Designing a nanobody against a DUF507 protein

The target is a DUF507 domain-containing protein from Bacteria division TA06, and the sequence used here may be a single domain of it.

Target sequence: MTSPIDRLKEIVDATCEELRYGNVSRAEAEELVQNVRREAERLIPDQMETYDLIYEARFRRLIEQFIDSQTRERASES

Starting nanobody (VHH) sequence: QVQLQESGGGLVQAGGSLRLSCAASGSISVFLGMGWYRQAPGKQRELVAHSLDDGANIYADSVKGRFTISRDNAKNTVYLQMNSLKPEDTAVYYCNAIQDSPDYGFQQYWGQGTQVTVSS

Predicted complex (target, then binder):
Amino acid sequence: MTSPIDRLKEIVDATCEELRYGNVSRAEAEELVQNVRREAERLIPDQMETYDLIYEARFRRLIEQFIDSQTRERASES
Amino acid sequence: QVQLQESGGGLVQAGGSLRLSCAASGSISVFLGMGWYRQAPGKQRELVAHSLDDGANIYADSVKGRFTISRDNAKNTVYLQMNSLKPEDTAVYYCNAIQDSPDYGFQQYWGQGTQVTVSS
Repeated sequence: MTSPIDRLKEIVDATCEELRYGNVSRAEAEELVQNVRREAERLIPDQMETYDLIYEARFRRLIEQFIDSQTRERASES
Repeated sequence: QVQLQESGGGLVQAGGSLRLSCAASGSISVFLGMGWYRQAPGKQRELVAHSLDDGANIYADSVKGRFTISRDNAKNTVYLQMNSLKPEDTAVYYCNAIQDSPDYGFQQYWGQGTQVTVSS
């Protein structure tokens, strides 16, 4: 039986993979992150401050690092 | 059981520097984050800085540019370099570590605190 935190970790890990390697748009990335947040609110509703510190912030950085940076890199090519 | 041992607090004049250390023992799991909170008399405990397992560092606005957090994963130790200290930084500083736990969700651990006093 998978605990709520273990279930959340699975969802987060899958989402991190998609943000890093899935070649998703910024809009698609925001939708993915919002879906994870809804699941977190269901699974660990009393720990969302910690969720924001650990996972929400991680997603925002991944979007900057892999999606926004990738867009700039492709735009700079001739 | 996880235990956090802080060191490095003390009395320093305004403009001075201190370096705090916090070593974790009793865990075989990687922490999701290690960092520092502080509490001044009559105030709520507040986040100062946190070093996360994805490599990011989070800072309170009041300390950005003056404090630097760093982490030595081989030693399970987090450091806080505090420069340009102000009397408003006077507080008890608490080490904090976060891991996930099937029984508790996010499990937080706290040190016993180390006093930092900045005199004018």

The site on the target is mostly helical. Ile5, Ile44, Tyr51, Leu53, Ile54 and Tyr55 offer hydrophobic surface, Ser3, Gln47 and Thr50 are polar, and Asp6, Lys9, Arg20, Arg58 and Arg61 carry charge. The 120-residue binder approaches with its three variable loops, CDR1, CDR2 and CDR3. Numbering is sequential along each chain and follows no antibody scheme.

All structures and effects on binding described here are computed, not measured. Each design makes one change to the template, meaning the best design so far.

If we introduce Gln99Arg in CDR3, should we expect the binder to improve? Yes, improvement is expected. Neither the glutamine nor the longer, positively charged arginine keeps a steady contact with the target, so the contacts do not explain the gain. Arg99 becomes part of the template.

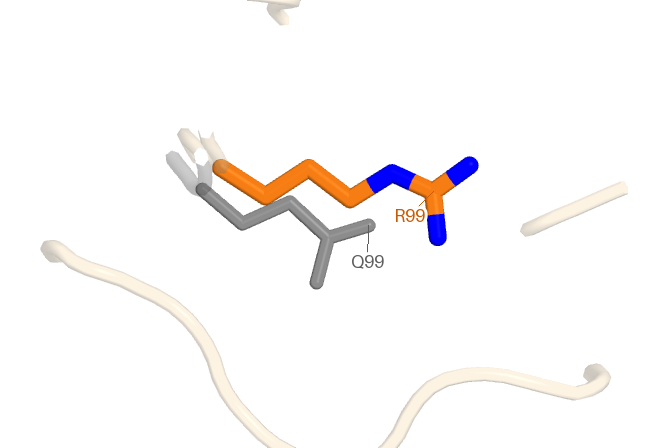
Gln99Arg is shown with no target residue near enough to draw; in all close-ups the old side chain is gray, the new one orange and any target residues blue. Dashes in these pictures mark polar contacts in a single prediction; the text follows the consensus of the predictions, so the two can differ.

Would you expect Ala56Tyr in CDR2 to help this binder engage the target? No, it is predicted to hinder engagement. Tyrosine rests against the target's Arg61 as alanine does, but the binder's Asp54 stops packing against target Arg58. The large ring may crowd this stretch of the loop. The template keeps Ala56.

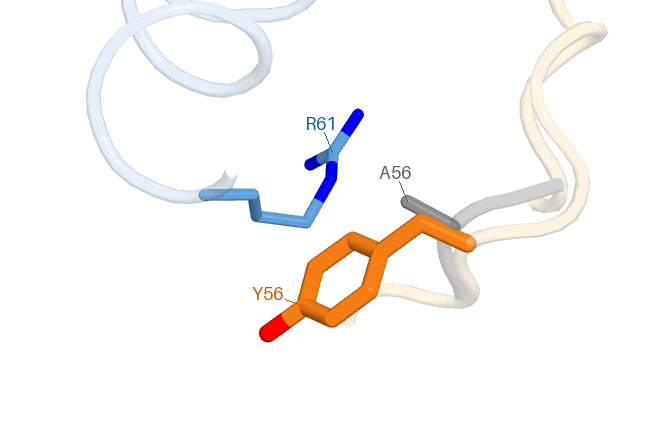
Ala56Tyr is shown beside target Arg61.

Is Tyr104Arg in CDR3 likely to strengthen binding? No, the prediction is weaker binding. The backbone of Tyr104 forms a hydrogen bond with target Gln47, whereas arginine only grazes that residue. An unfavorable approach between binder Asp100 and target Asp6 also disappears, apparently without compensating. Tyrosine may help position the backbone for its bond, and it stays.

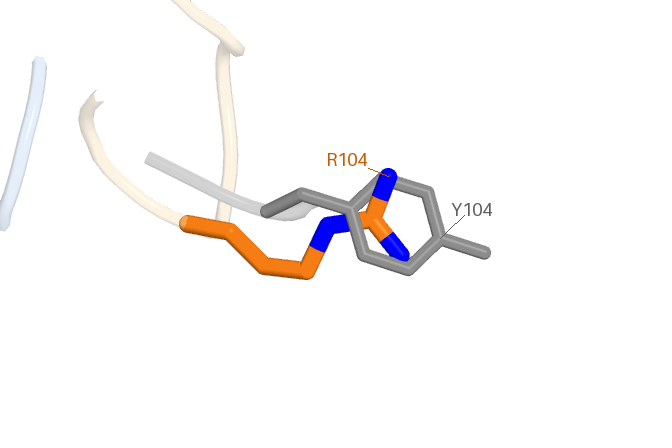
Tyr104Arg is shown with no target residue close enough to draw.

Would Ala56Gly in CDR2 be a gain or a loss for binding? A predicted gain. Without the methyl group, this position hardly reaches target Arg61, while binder Ile58 picks up a contact with target Leu53 that is also seen in the starting design. Taken with the tyrosine result, this suggests that room or backbone freedom matters more here than touching the arginine. Gly56 joins Arg99 in the template.

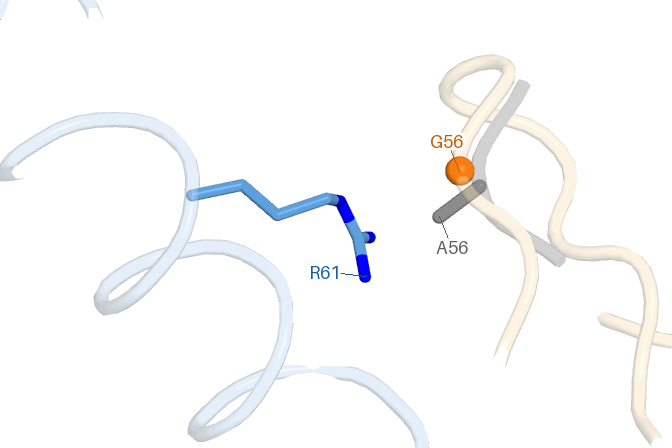
Ala56Gly is shown beside target Arg61.

True or false: compared with the template, Leu32Pro in CDR1 changes binding very little. False; predicted binding deteriorates sharply. Both residues lie against target Ile54. Elsewhere, binder Asp100 gains a salt bridge to target Lys9, but binder Phe106 loses its packing against target Tyr51. Proline restricts the backbone and has no amide hydrogen, so it may distort CDR1 and disturb the neighboring loop. Leu32 is retained.

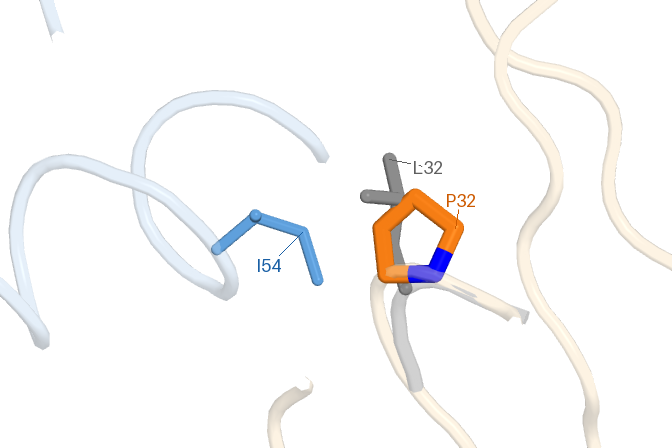
Leu32Pro is shown with target Ile54.

Rank Pro102Val in CDR3 against the template: which binds more strongly? The template is predicted to, by a wide margin. Proline and valine both just brush the target's Ser3, Ile5 and Asp6, and binder Phe106 even adds a contact with target Ile54. These contacts do not account for the drop, which may reflect the loss of proline's hold on the loop's shape. Pro102 stays.

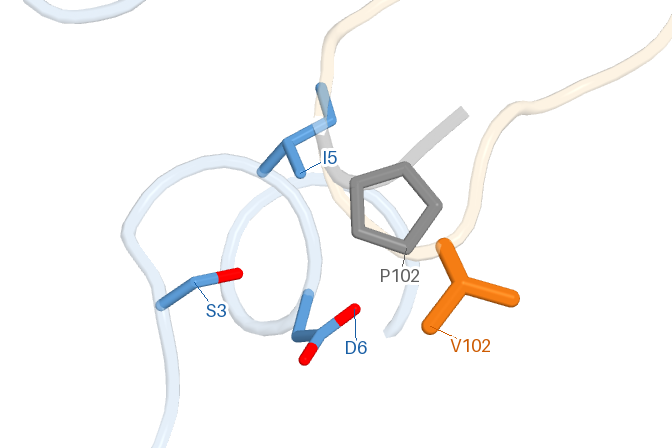
Pro102Val is shown with target Ser3, Ile5 and Asp6.

If we introduce Leu52Asp in CDR2, should we expect an improvement? Yes, stronger binding is expected. Leucine only skims the target's Leu53, Ile54 and Arg61, while aspartate forms a salt bridge with its Arg58. Binder Asp54 also gains a salt bridge to target Arg20 and a backbone hydrogen bond to target Arg61. Farther off, binder Asp100 settles against target Ile5, and binder Leu32 comes away from target Ile54.

The likely benefit is that an underused hydrophobic side chain gives way to a negative charge facing a cluster of arginines. The template now carries Asp52, Gly56 and Arg99.

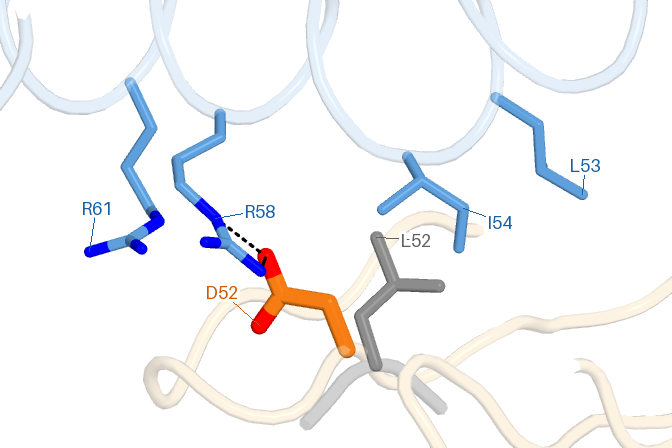
Leu52Asp is shown with target Leu53, Ile54, Arg58 and Arg61.

Would you expect Ser101Asn in CDR3 to help the binder engage? No, modelled engagement seems unaffected. Both small polar side chains make only glancing contact with target Ile5, so little is exchanged at the interface. The template keeps Ser101.

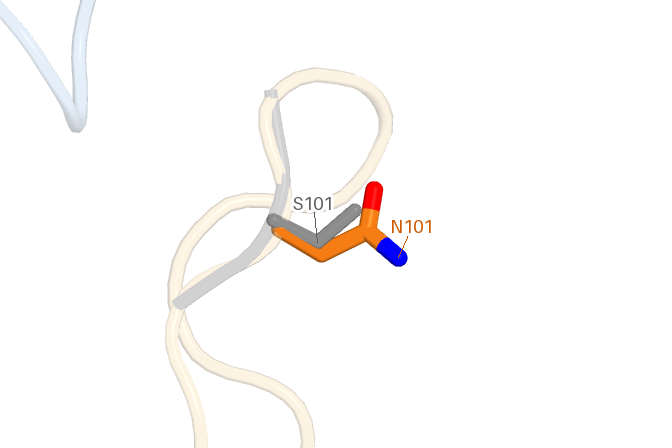
Ser101Asn is shown with no target residue in drawing range.

Is Asp100Tyr in CDR3 likely to strengthen binding? No, it is predicted to be about neutral. Aspartate touches target Ile5 but sits near the like charge of target Asp6. Tyrosine removes that pairing, lies against the target's Ile5, Lys9 and Tyr55, and hydrogen bonds to the Ile5 backbone. Binder Pro102 also gains a backbone hydrogen bond to target Ser3 and packing against target Asp6.

In exchange, binder Asp54 loses its backbone bond to target Arg61, and binder Phe106 loses contact with target Ile5. The gains and losses may cancel, and Asp100 remains.

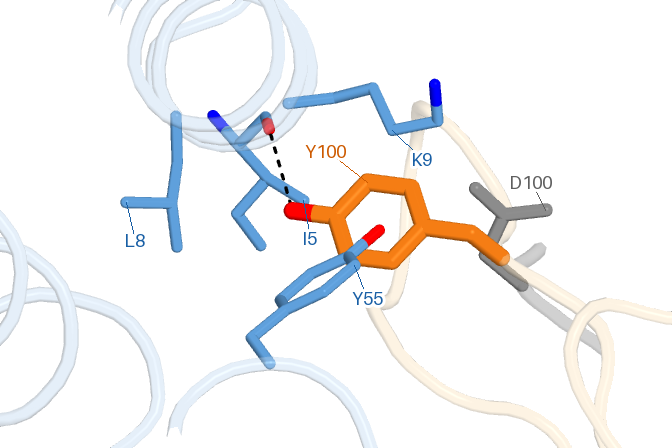
Asp100Tyr is shown with target Ile5, Leu8, Lys9 and Tyr55.

Would Gln107Ser in CDR3 be a gain or a loss for binding? A large predicted loss. Neither residue has a lasting contact with the target, and the only new interaction is a backbone hydrogen bond from binder Pro102 to target Ser3. The contacts leave this result unexplained. Gln107 is kept.

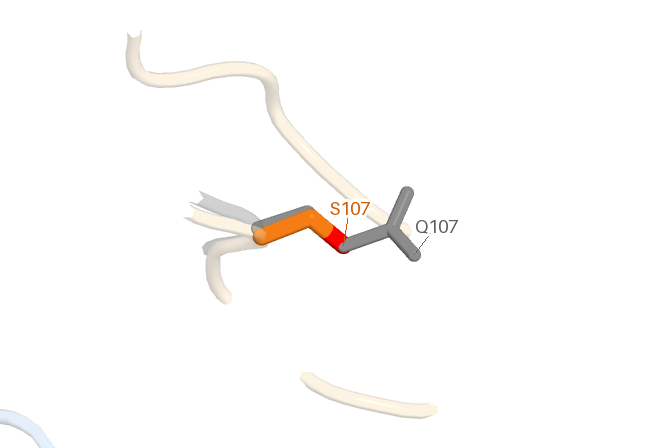
Gln107Ser is shown with no target residue near enough to include.

True or false: Ile98Val in CDR3 changes binding very little. True, according to the prediction. Valine is one carbon smaller but still meets the target's Thr50 and Ile54, and binder Ile58 adds a contact with target Ala57. Either branched hydrophobic side chain seems adequate for this patch, and the template keeps Ile98.

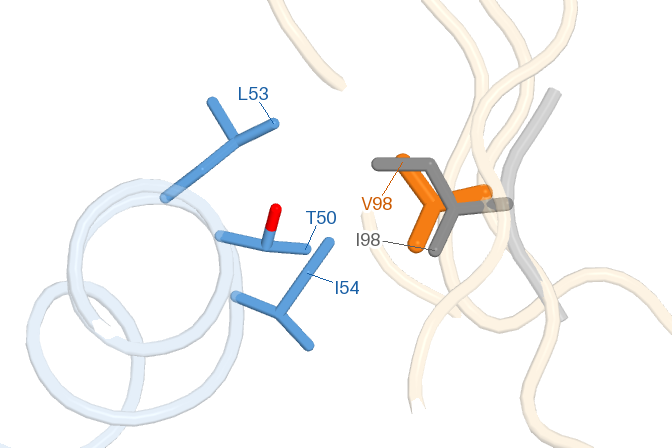
Ile98Val is shown with target Thr50, Leu53 and Ile54.

Rank Phe106Arg in CDR3 against the template: which binds more strongly? The template is predicted to be far stronger. Phe106 nestles among the target's Ile5, Ile44, Gln47, Thr50, Tyr51 and Tyr55, and its backbone hydrogen bonds to Gln47. With arginine, the binder cannot be placed reliably on the target. A charged group is probably a poor match for this largely nonpolar pocket, and Phe106 stays.

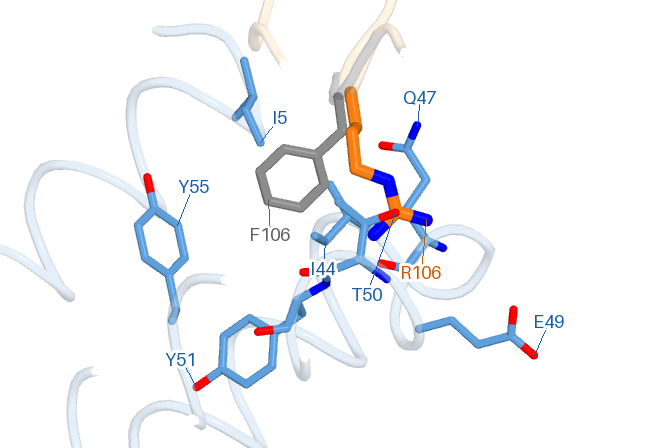
Phe106Arg is laid onto the template's pose, with target Ile5, Ile44, Gln47, Glu49, Thr50, Tyr51 and Tyr55.

If we introduce His50Leu in CDR2, should we expect the binder to improve? No, expect no meaningful change. Leucine sits against target Leu53 just as histidine does, which suggests that this contact does not depend on the polar ring. His50 remains in the template.

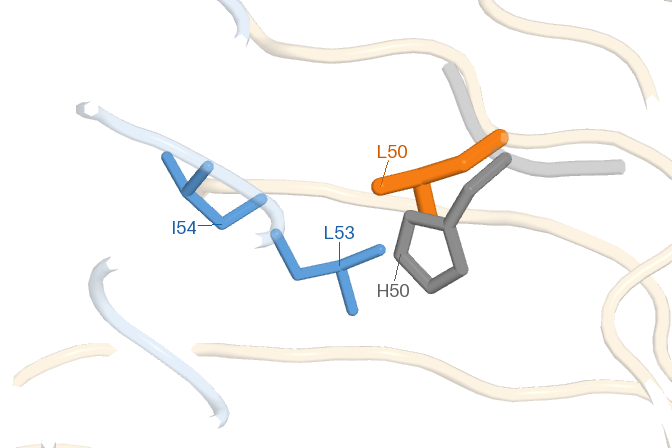
His50Leu is shown with target Leu53 and Ile54.

Would you expect Phe106Val in CDR3 to help the binder engage? No, it is expected to hinder engagement severely. Phenylalanine reaches from the target's Ile5 and Ile44 to its Tyr51 and Tyr55, whereas the valine design yields no trustworthy bound arrangement. Hydrophobic character alone appears insufficient, and the pocket probably needs the ring's size and shape too. The change is dropped.

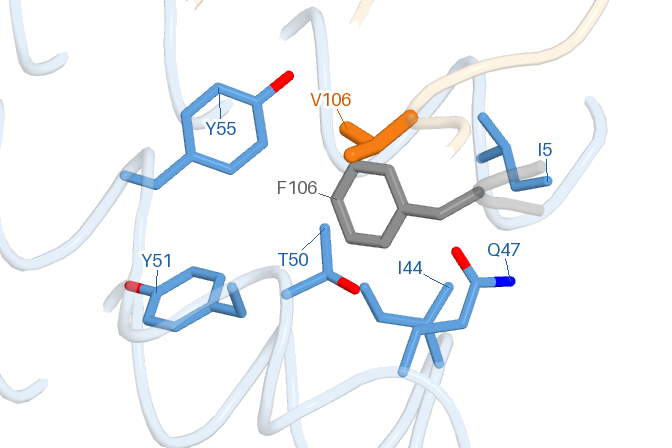
Phe106Val is shown with target Ile5, Ile44, Gln47, Thr50, Tyr51 and Tyr55.

Is Gly105Ser in CDR3 likely to strengthen binding? No, it is predicted to weaken it greatly. Glycine lightly touches the target's Ile5 and Gln47, and serine brushes only Gln47. Binder Asp100 leaves the target's Ile5 and Asp6 for a salt bridge with its Lys9. That trade does not obviously explain the decline, but it hints that a side chain here rearranges the loop. Gly105 is retained.

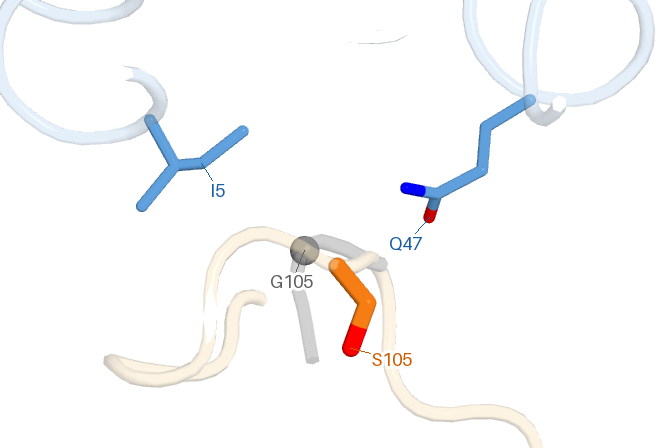
Gly105Ser is shown with target Ile5 and Gln47.

Would Pro102Tyr in CDR3 be a gain or a loss? A heavy loss in computed binding. Of proline's faint contacts with the target's Ser3, Ile5 and Asp6, tyrosine keeps only the first. A new salt bridge between binder Asp54 and target Arg58 does not rescue the design. As with valine, a loss of backbone restraint is a plausible cause, and Pro102 stays.

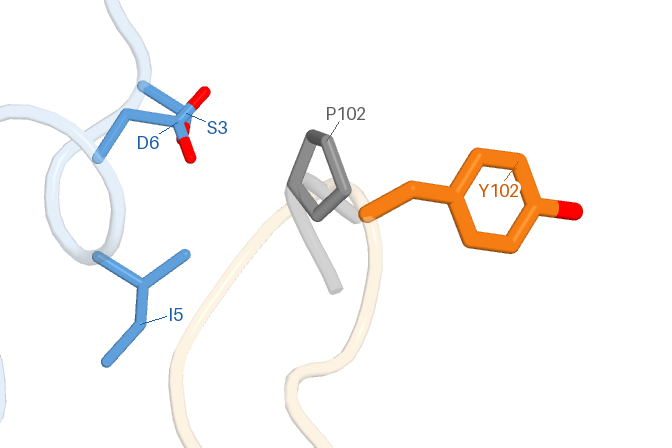
Pro102Tyr is shown with target Ser3, Ile5 and Asp6.

True or false: Ile98Lys in CDR3 changes binding very little. False; modelled binding deteriorates. Lysine keeps the contacts with the target's Thr50 and Ile54 and adds its Leu53. The binder's Leu32 and His50 also reach target Ile54, and binder Asp54 pairs with target Arg58. Binder Asp100 is no longer close to target Asp6, but binder Gln108 loses its hydrogen bond to target Thr50.

That lost bond and the cost of placing a charge on a hydrophobic patch may outweigh the additions. The template keeps Ile98.

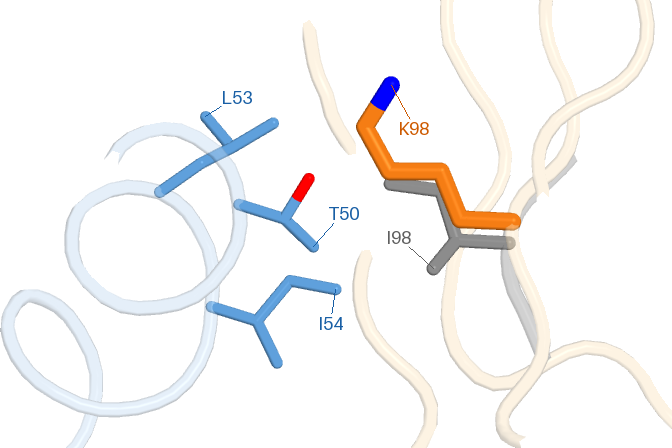
Ile98Lys is shown with target Thr50, Leu53 and Ile54.

Rank Gly105Ala in CDR3 against the template: which binds more strongly? The prediction favors the template. Alanine trades glycine's light contacts for packing against target Ile44, but binder Tyr104 loses its backbone hydrogen bond to target Gln47. Binder Asp100 again shifts from the target's Ile5 and Asp6 to its Lys9. Even a methyl group seems to disturb the loop, and Gly105 remains.

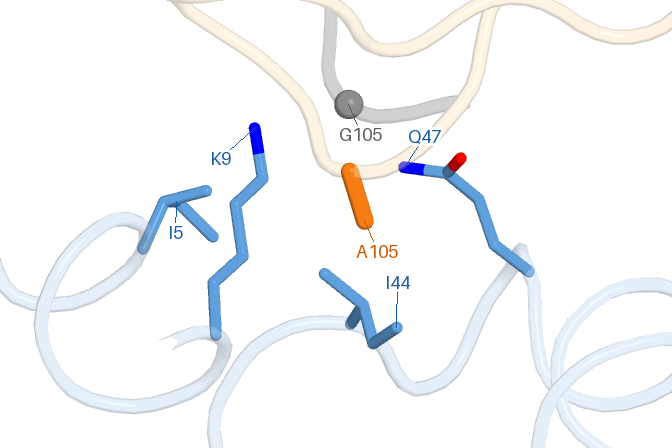
Gly105Ala is shown with target Ile5, Lys9, Ile44 and Gln47.

If we introduce Pro102Ile in CDR3, should we expect the binder to improve? No, expect a steep decline. Isoleucine grazes target Ser3 but loses proline's slight contact with the target's Ile5 and Asp6. Binder Asp100 comes off target Ile5, while binder Ile58 gains target Ala57. Valine, tyrosine and isoleucine all fare poorly here, which points to a role for proline in shaping the loop. The template is unchanged.

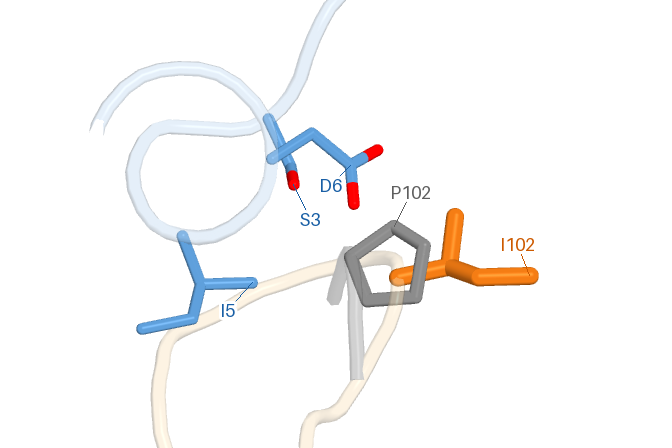
Pro102Ile is shown with target Ser3, Ile5 and Asp6.

The best design overall combines Leu52Asp, Ala56Gly and Gln99Arg. It is predicted to bind far better than the starting nanobody, and its interface is modelled with confidence.

Final sequence: QVQLQESGGGLVQAGGSLRLSCAASGSISVFLGMGWYRQAPGKQRELVAHSDDDGGNIYADSVKGRFTISRDNAKNTVYLQMNSLKPEDTAVYYCNAIRDSPDYGFQQYWGQGTQVTVSS

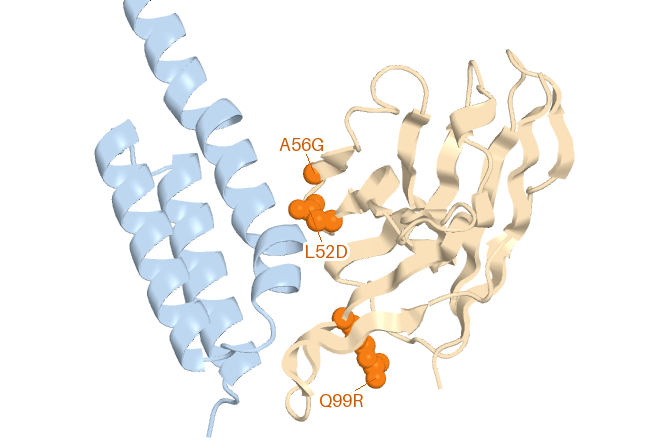
The whole final complex is shown with the target in pale blue, the binder in pale orange and the side chains that differ from the start as orange spheres.

What, then, does this target want from a binder? The predictions favor phenylalanine at binder position 106, filling the pocket lined by the target's Ile5, Ile44, Tyr51 and Tyr55. Around it, the binder's Tyr104 and Phe106 backbones hydrogen bond to target Gln47, and its Gln108 bonds to target Thr50. Isoleucine or valine at binder position 98 suits the target's Thr50 and Ile54, while histidine or leucine at position 50 joins binder Ile58 in covering target Leu53.

The predictions also favor an acidic CDR2, with the binder's Asp52 and Asp53 pairing with target Arg58, and its Asp54 with the target's Arg20 and Arg61. Several binder residues with little or no target contact are preferred as well: Gly56, Pro102 and Gly105, probably for loop shape, and Arg99 and Gln107, for reasons the contacts do not reveal.

On the binder, the predictions argue against arginine or valine at 106, lysine at 98, arginine at 104, a bulky ring at 56, proline at 32, serine at 107, and replacing Pro102 or Gly105. Extra contacts alone do not ensure better predicted binding, so each gain is best weighed against what shifts elsewhere in the interface.